# Fitting a minibinder to a helical face of a TetR family regulator

How does a small protein cover a greasy patch that is surrounded by charges? That was the problem posed by this site on a bacterial TetR family transcriptional regulator, where methionines and a tryptophan lay among acidic and basic side chains. Every structure and every effect on binding described here was computed, not measured.

The target sequence: MTRGRPRNFDKTQALDTALHLFWRHGYEGTSIALLAEAIGVKAPSLYAAFGNKEDLFLQAIERYAEVNGHIYHDALQKETVHEVVESILAGEVELITRRGSPNGCLMIQGALVTSPESEKICKMMAKMRGMAEGWIAKRFERAKQEGDLPPDCDPKSLACYLMTINSGLAVQAKSGASKKQLLKVVDLILKSWPEPGKKIPSTVRQAS

The starting minibinder, 77 residues long: GLTEEELEGRARRFLGLAVVRFARLEVMREPAESRLSVEEYERAKRDFIREFLRKMRELEPYGPREIFDDLRRIVMA

Structure prediction before any mutation:
């Protein structure tokens, strides 16, 4: 019995390579030829191991979620809204500026631009972002009921606001903003976050 | 066996994978869009739901209620 695996059986390393290419270039910007070259195999070996490009991308997204899903998982369990928001924003900044990984966020930049071939992938990614926004909205609803948010706030609008900030941070990181600069933005957001007993701006008030 | 930390780690991984797969199912509702036969698609969906429910009972105490409640609602719909 040999000690090593066949070269094209090292699927974990190949998947991590594919993940980084999709992260850097997006779904549309990553060709099968580029994937095959970077992984060091011929295209038929990629198809045999992973299926088509869509199948490979979905496996890369699963890998990304498995490795990085802790940000929301842990944040939603914090005791206060301030800790929830801080944990999400700080976790996002760490992820989007992580050394050894492409700058920015795969969940945002991986399939933002659409074509006929990528429409389903773009919809799936948008659905995932929408699910996360929904969880945050529910967490903020619970916080409002607990008195940890102003009674006149709109949890859905606040969740959308938080996701908007996260998306903006990711775009800035992709554009070269440093971790230090992005943490200063997080500090500004945290200082202005709605607190119990304060009147909030009309743009975030719950619609009647 | 497992420590609370290990179970929390399992819950994190379970939820991350489940979210991707639920989002995929939502977008790819019709069998023709999944590149599977109707029978293969329905079997895959049933197998995923069965596995999810089995694991949810074990892991739910170790993860956020908002995520587990959302995924449960989707499965029960």
């Amino acid at each position: 019995m040999t000690r090593g695996r066949p070269r094209n059986f090292d699927k974990t390393q190949a998947l991590d390579t594919a993940l980084h290419l999709f992260w850097r270039h997006g779904y549309e910007g990553t060709s099968i030829a580029l994937l095959a070259e970077a992984i060091g195999v011929k295209a038929p070996s990629l198809y045999a191991a992973f299926g088509n490009k869509e199948d490979l991308f979905l496996q890369a997204i699963e890998r990304y979620a498995e490795v990085n899903g802790h940000i929301y998982h842990d944040a939603l369990q914090k005791e206060t809204v301030h800790e929830v928001v801080e944990s999400i924003l700080a976790g996002e900044v760490e992820l989007i500026t992580r050394r050894g990984s492409p700058n920015g966020c795969l969940m945002i930049q991986g399939a933002l631009v659409t074509s006929p071939e990528s429409e389903k992938i773009c919809k799936m990614m948008a659905k995932m972002r929408g699910m996360a926004e929904g969880w945050i909205a529910k967490r903020f609803e619970r916080a409002k009921q607990e008195g940890d948010l102003p009674p006149d706030c709109d949890p859905k609008s606040l969740a959308c606001y938080l996701m908007t900030i996260n998306s903006g941070l990711a775009v800035q990181a992709k554009s070269g903003a440093s971790k230090k600069q992005l943490l200063k933005v997080v500090d500004l957001i945290l200082k202005s976050w709605p607190e119990p007993g304060k009147k909030i701006p009309s743009t975030v008030r719950q619609a009647s | 066996g497992l420590t609370e930390e290990e179970l929390e780690g399992r819950a994190r991984r379970f939820l991350g994978l489940a979210v991707v797969r639920f989002a995929r199912l939502e977008v790819m509702r019709e069998p023709a869009e999944s590149r599977l036969s109707v029978e293969e698609y329905e079997r895959a969906k049933r197998d995923f739901i069965r596995e999810f429910l089995r694991k949810m009972r074990e892991l739910e105490p170790y993860g956020p209620r908002e995520i587990f409640d959302d995924l449960r609602r989707i499965v029960m719909a």

The binder met the target mainly through helix 1, helix 3 and the loop leading into helix 3. All replacements were in the binder, and each design was built on the current lead, the best design up to that point.

## Helix 1 and the loop

We began with p.Arg21Ala + p.Ala23Leu + p.Glu26Gln + p.Met28Glu, all in helix 1. Arg21 and Glu26 formed salt bridges with target Glu62 and Lys127, respectively. Ala23 rested on target Lys127 and Met128, and Met28 on target Glu54, Leu58 and Lys120.

My guess, from the prediction, is that these replacements weakened binding. Leu23 reached target Met124 and Met131 as well, but both bridges vanished and Glu28 only grazed target Leu58. The extra packing probably could not repay those losses.

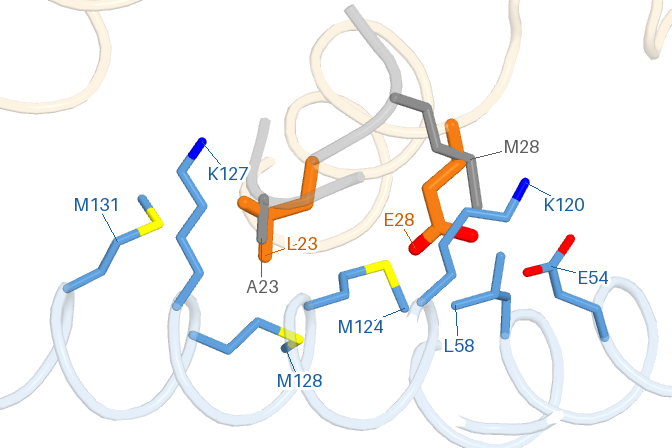
The p.Ala23Leu + p.Met28Glu replacements, with old side chains gray, new ones orange, and target residues, including Leu58, Lys127 and Met128, blue. Dashes in these pictures mark polar contacts in a single prediction; the description keeps to bonds found in a majority of the models.

Next came p.Pro64Asn, in the loop, where proline lay against target His73, Leu76 and Gln77.

Due to this replacement, the modelled interaction was reinforced, and the design became the current lead. Asn64 stayed against target His73 and Gln77 and made a backbone hydrogen bond to His73, while binder Tyr62 lost its own. Binder Leu15 gained packing, and binder Arg65 no longer sat near the like charge of target Arg142. Unlike proline, asparagine has a backbone NH and a flexible main chain, which may have let the loop settle.

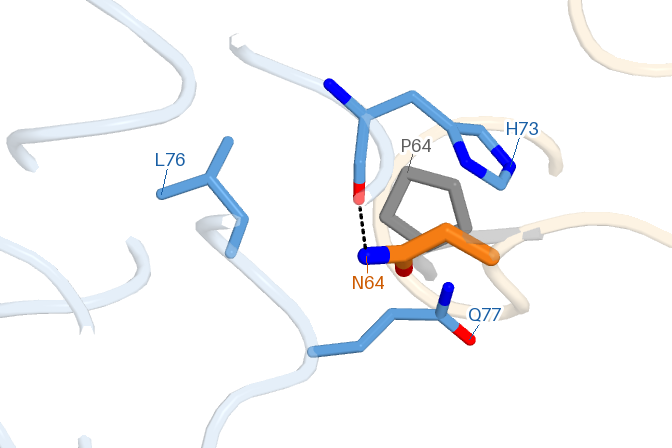
The p.Pro64Asn replacement beside target His73, Leu76 and Gln77.

Back in helix 1, p.Arg21His replaced the arginine that leaned on target Glu62 and paired with its charge.

As a result, predicted affinity fell sharply. His21 offered Glu62 only a hydrogen bond, and the bridges from binder Arg24 to target Asp55 and binder Glu30 to target Lys123 disappeared. Shorter and mostly neutral, histidine was probably a poor partner for this acidic edge.

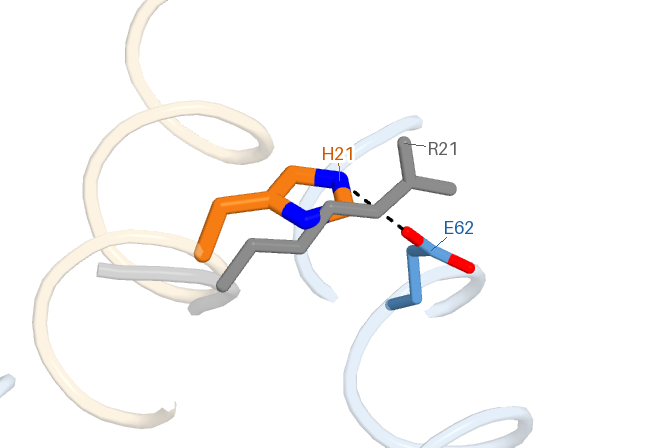
The p.Arg21His replacement with target Glu62.

## Helix 2, behind the contact surface

In p.Glu51Leu + p.Met56Tyr + p.Glu60Ser, the three original helix 2 residues had no lasting contact with the target.

Note that this set was expected to weaken the complex greatly. Tyr56 just brushed target His73, while binder Glu30 lost its bridge to target Lys123 and binder Glu66 its packing against target Arg142. The direct contacts did not explain so large a drop.

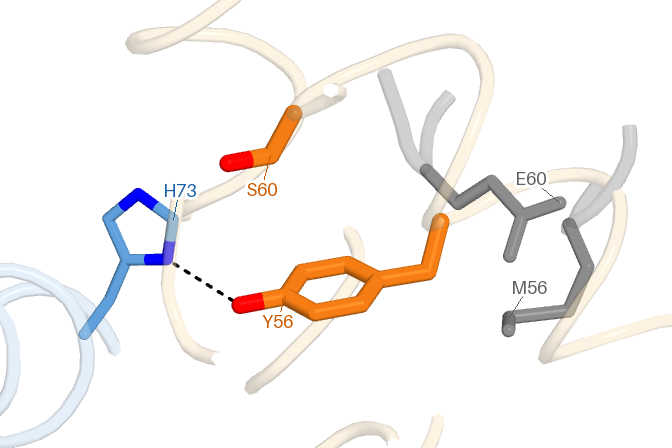
The p.Met56Tyr + p.Glu60Ser replacements, shown with target His73.

The tyrosine returned in p.Leu36Glu + p.Met56Tyr + p.Val75Leu, again at positions off the interface, in helices 2 and 3.

Predicted binding after these replacements was on par with that of the current lead, which stayed. None of the new side chains engaged the target, and contacts elsewhere were both gained and lost. Tyr56 alone therefore seemed an unlikely cause of the previous drop.

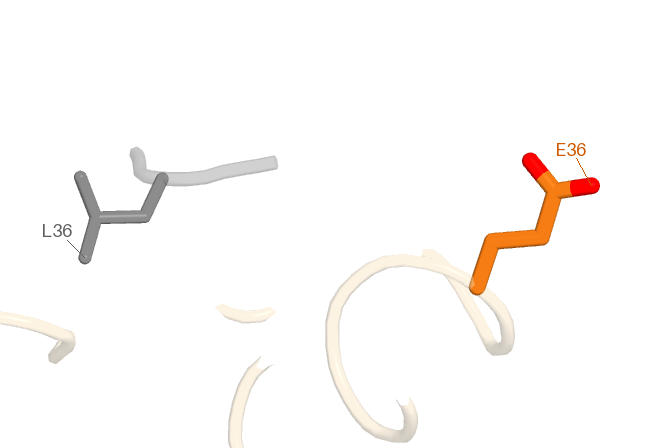
The p.Leu36Glu replacement, with the old binder laid onto the new pose and no target residue near enough to draw.

## Around the methionines and the tryptophan

With p.Glu26Lys, a helix 1 glutamate lying against target Lys127 had its charge reversed.

My reading of the model is that this weakened binding. Lys26 still touched Lys127, so the likely cost was electrostatic: two positive charges now stood where opposite ones had been.

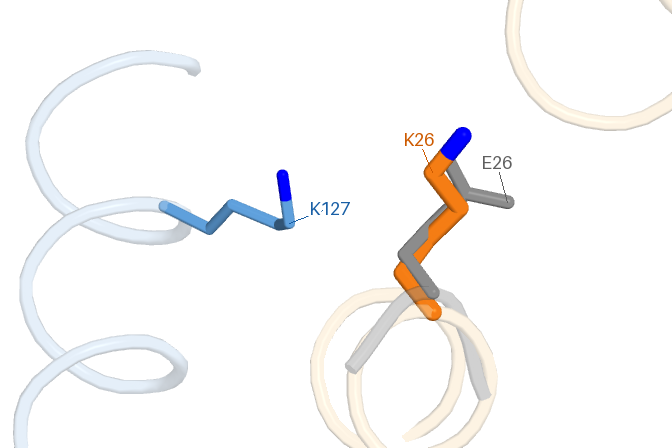
The p.Glu26Lys replacement next to target Lys127.

Then p.Ala23Leu was tried alone, at the small helix 1 residue resting on target Lys127 and Met128.

Due to the leucine, the predicted interaction was undermined. It again added target Met124 and Met131, but binder Phe22 lost its hold on Met131, and binder Glu30 its bridge to target Lys123. A larger side chain can touch more while displacing its neighbours, as may have happened here.

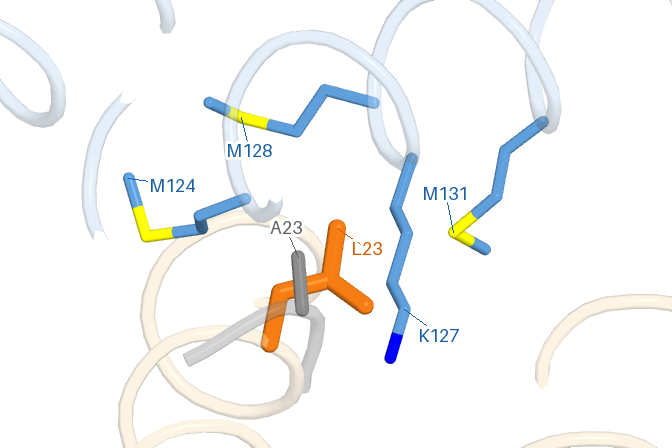
The p.Ala23Leu replacement among target Met124, Lys127, Met128 and Met131.

In helix 3, p.Leu71Glu changed a leucine that sat against target Trp135.

As a result, computed affinity decreased steeply. The binder could not be placed reliably, so its new contacts were unknown. A carboxylate is costly to bury, and putting one beside the tryptophan ring may have disturbed the interface or the binder's own fold.

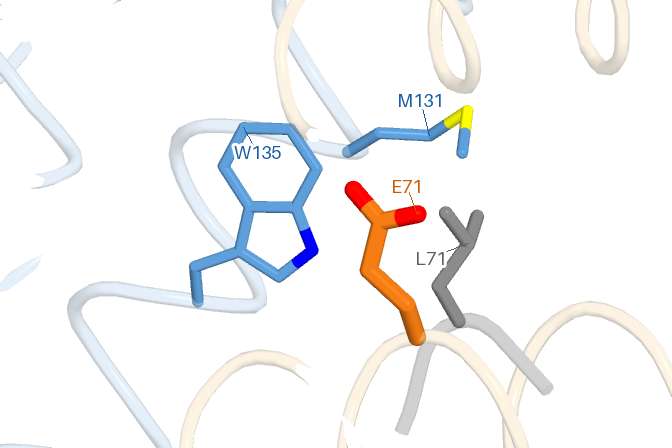
The p.Leu71Glu replacement with target Met131 and Trp135.

The next design was p.Arg12His + p.Glu26Asp + p.Arg73Lys. In helix 1, Arg12 lay along target His70 and His73 and bridged to target Asp74, while Glu26 touched target Lys127. In helix 3, Arg73 stood near the like charge of target Lys138.

This combination was expected to leave the complex far weaker, and no trustworthy arrangement of the two proteins emerged. Losing the reach and charge of Arg12 was a plausible cause, though the three effects could not be separated.

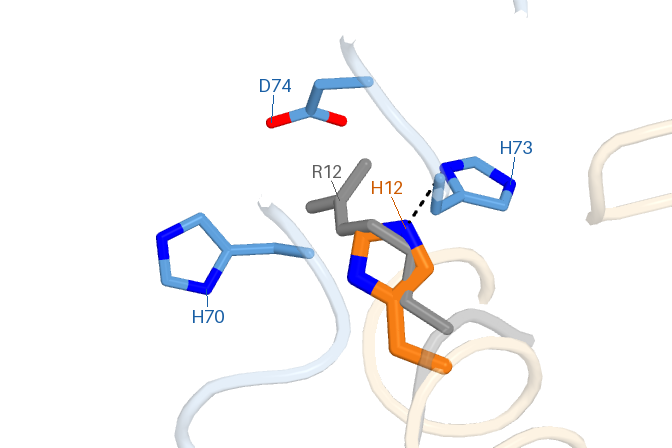
The p.Arg12His replacement with target His70, His73 and Asp74.

In p.Glu8Arg + p.Phe22Val + p.Pro31Ser + p.Leu36Glu, spanning helices 1 and 2, only Phe22 had been in steady contact, with target Met131.

Modelled binding afterwards was better than that of the current lead, and all four replacements were carried forward. Val22 still met Met131, and Ser31 skimmed target Lys120. Target Lys127 gained packing from binder Val27 and a bridge from binder Glu30, although some contacts went, including the bridge from binder Arg24 to target Asp55. Removing proline may have relaxed the end of helix 1, but no replacement could claim the credit alone.

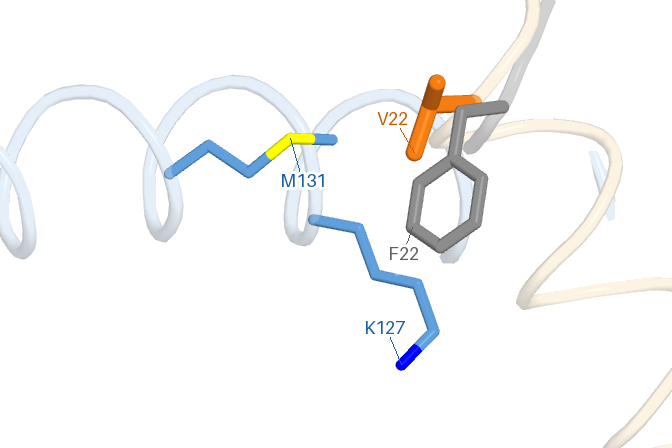
The p.Phe22Val replacement near target Lys127 and Met131.

## Along helices 1 and 3

On that lead came p.Leu17Ile + p.Val20Met + p.Glu30Gln + p.Leu71Phe. Leu17 touched target Glu62, Val20 nestled among target Ile61, Glu62 and Met128, and Glu30 bridged to target Lys127. Leu71 now only grazed target Met131 and Trp135.

My guess from the computation is that binding weakened considerably. Ile17 added target Glu66 and Phe71 packed more fully, but Met20 lost Ile61 and Gln30 let go of Lys127. Added bulk apparently could not make up for a snug valine and a charge pair.

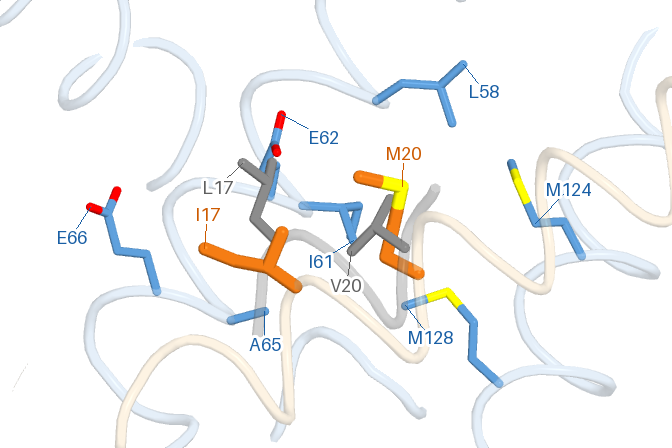
The p.Val20Met + p.Leu17Ile replacements, with target residues including Ile61, Glu62, Glu66 and Met128.

The single replacement p.Arg10Glu reversed a helix 1 charge that had no regular partner on the target.

The predicted interaction was essentially undisturbed, and the lead was kept. Glu10 found no partner either. Compared with position 26, this suggested that a charge mattered mainly where it faced the target.

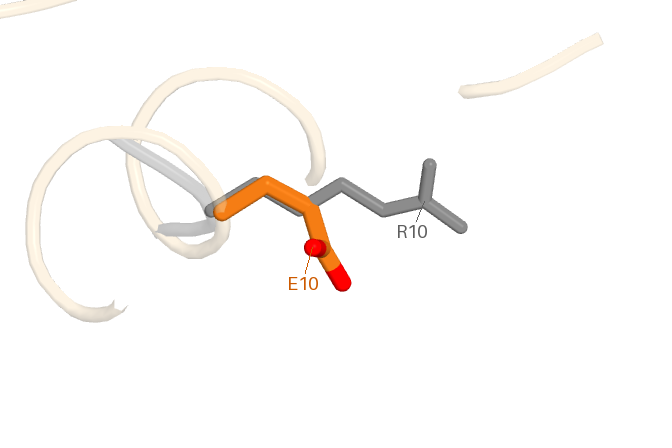
The p.Arg10Glu replacement, with no target residue close enough to show.

In helix 3 came p.Arg72Glu + p.Ile74Lys + p.Val75Leu. Of the old residues, only Ile74 touched the target, at Met131.

As a result of these replacements, predicted affinity increased, and this design became the current lead. Lys74 kept the Met131 contact, presumably through the hydrocarbon part of its side chain. Meanwhile binder Leu17 reached target Glu66, and binder Glu26 bridged to target Lys127. Both gains lay in helix 1, suggesting an indirect effect of the group.

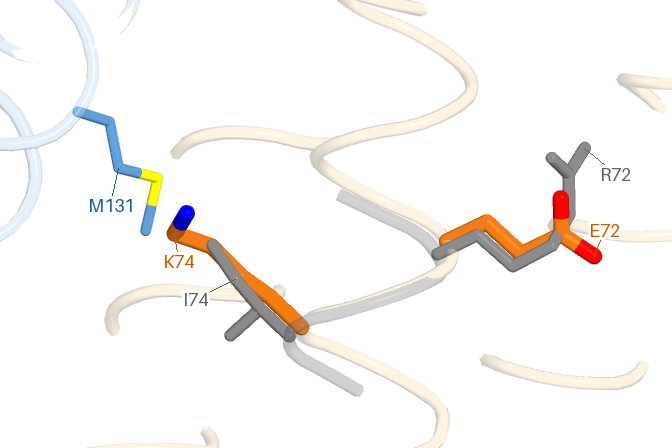
The p.Ile74Lys + p.Arg72Glu replacements, shown with target Met131.

Next was p.Arg13Gln + p.Val22Ala + p.Glu30His + p.Asp70Tyr. Arg13 touched target Glu66, Val22 touched target Met131, and Glu30 bridged to target Lys127. Asp70 lay against target Trp135 and hydrogen-bonded to it.

Note that the complex was expected to be much weaker. Gln13 and Ala22 kept their partners, but His30 scarcely reached Lys127, and Tyr70 covered Met131 and Trp135 without the hydrogen bond. The loss of those specific polar interactions was a likely reason.

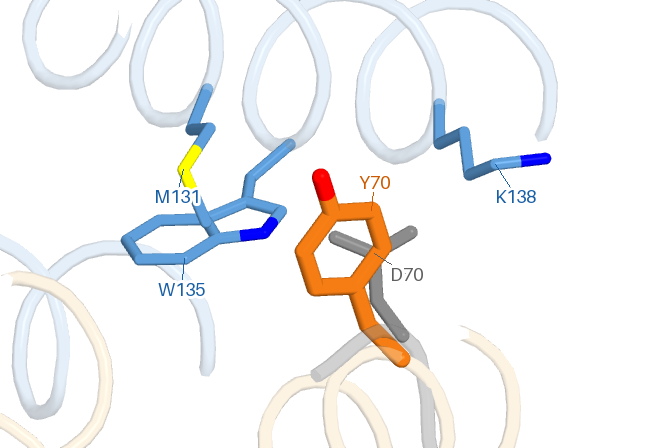
The p.Asp70Tyr replacement with target Met131, Trp135 and Lys138.

## The acidic edge and target Leu58

The design p.Arg21Tyr + p.Leu71Ala + p.Lys74Thr changed the arginine bridged to target Glu62, the leucine brushing target Met131 and Trp135, and the lysine resting on Met131.

Predicted binding afterwards was far worse than that of the current lead. Tyr21 hardly met Glu62, and both Ala71 and Thr74 fell out of contact. A new bridge from binder Asp70 to target Lys138 apparently could not offset the missing charge and shortened side chains.

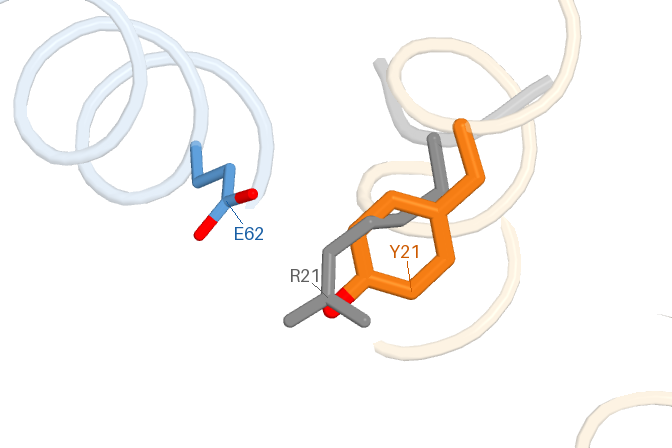
The p.Arg21Tyr replacement beside target Glu62.

In p.Arg21Tyr + p.Arg24Trp + p.Asn64Ile, the same arginine was replaced along with Arg24, which lay on target Leu58, and Asn64, which held target His73 and Gln77.

My guess, going by the model, is that binding suffered badly. Trp24 spread across target Glu54, Leu58, Lys120, Ile121 and Met124, yet Tyr21 made no stable contact, and Ile64 lost Gln77 and the backbone hydrogen bond. Broad coverage seemed no substitute for those polar links. Since isoleucine also has a backbone NH, asparagine may have offered more than the absence of proline.

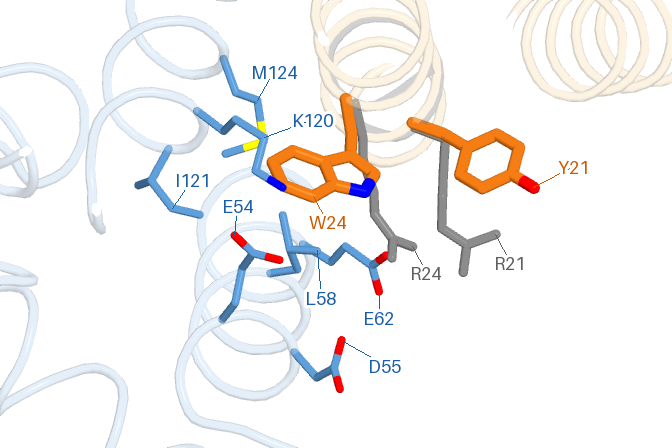
The p.Arg24Trp + p.Arg21Tyr replacements, with target residues including Leu58, Glu62, Lys120 and Met124.

Then came p.Arg24His + p.Ser31Glu + p.Lys74Gln. Arg24 touched target Leu58, Ser31 skimmed target Lys120, and Lys74 touched target Met131.

The modelled interaction was largely undisturbed by these replacements, so the lead stayed. His24 met target Leu58 and Met124, and Gln74 retained Met131. Glu31 bridged to target Lys123 while binder Glu26 lost its bridge to target Lys127, perhaps an even trade.

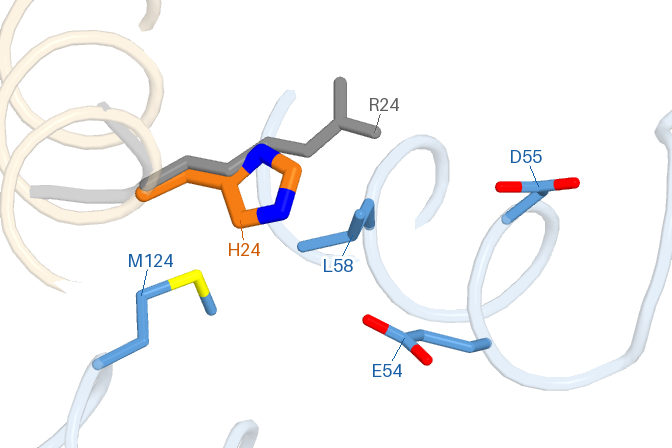
The p.Arg24His replacement with target Glu54, Asp55, Leu58 and Met124.

In p.Arg13Lys + p.Arg24Phe + p.Asp70Trp + p.Lys74Phe, the old residues touched target Glu66, Leu58, Trp135 and Met131, respectively.

As a result of this set, computed affinity decreased greatly. Lys13 kept its partner and Phe24 added target Met124, but Phe74 lost contact, and binder Glu26 lost its bridge to target Lys127. Trp70, like the earlier tyrosine, lay on Met131 and Trp135 without a hydrogen bond. That repetition suggested a role for Asp70, although it was never replaced alone.

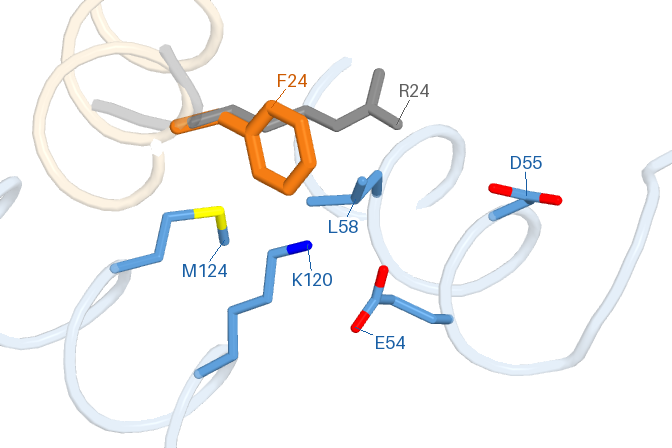
The p.Arg24Phe replacement with target Glu54, Asp55, Leu58, Lys120 and Met124.

## The whole interface

The best design overall carried p.Glu8Arg + p.Phe22Val + p.Pro31Ser + p.Leu36Glu + p.Pro64Asn + p.Arg72Glu + p.Ile74Lys + p.Val75Leu. It was predicted to bind far better than the start, with a confidently modelled interface.

Its sequence: GLTEEELRGRARRFLGLAVVRVARLEVMRESAESRESVEEYERAKRDFIREFLRKMRELEPYGNREIFDDLERKLMA

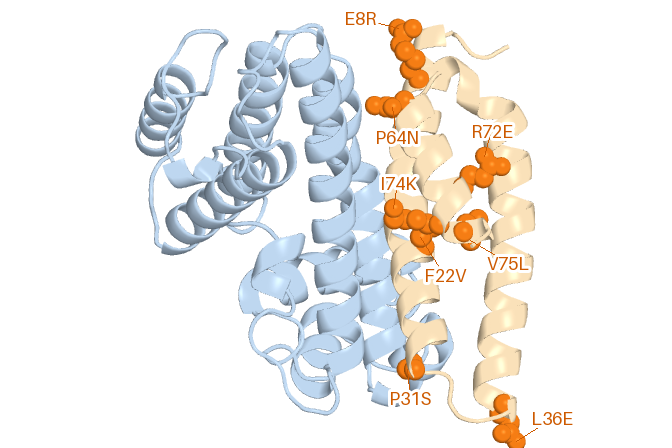
The final complex, with the target pale blue, the binder pale orange, and side chains that differ from the start as orange spheres.

So what did this target want? On binder helix 1, the predictions favored a compact nonpolar middle between oppositely charged flanks. Arg12 and Arg21 paired with target Asp74 and Glu62, while Glu26 and Glu30 paired with target Lys127. Binder valines 19, 20, 22 and 27 covered the methionine-rich stretch, and position 23 did better as alanine than as leucine.

In the loop and helix 3, the predictions favored Asn64 against target His73, Asp70 hydrogen-bonded to target Trp135, and nonpolar Ile67 and Leu71 nearby. Binder position 74 accommodated a long, flexible lysine or glutamine on target Met131.

Single replacements argued against histidine at binder position 21, leucine at 23, a positive charge at 26 and a negative one at 71. The combined designs added a more tentative warning: predicted binding fell repeatedly when bulky side chains came in and salt bridges or hydrogen bonds went out.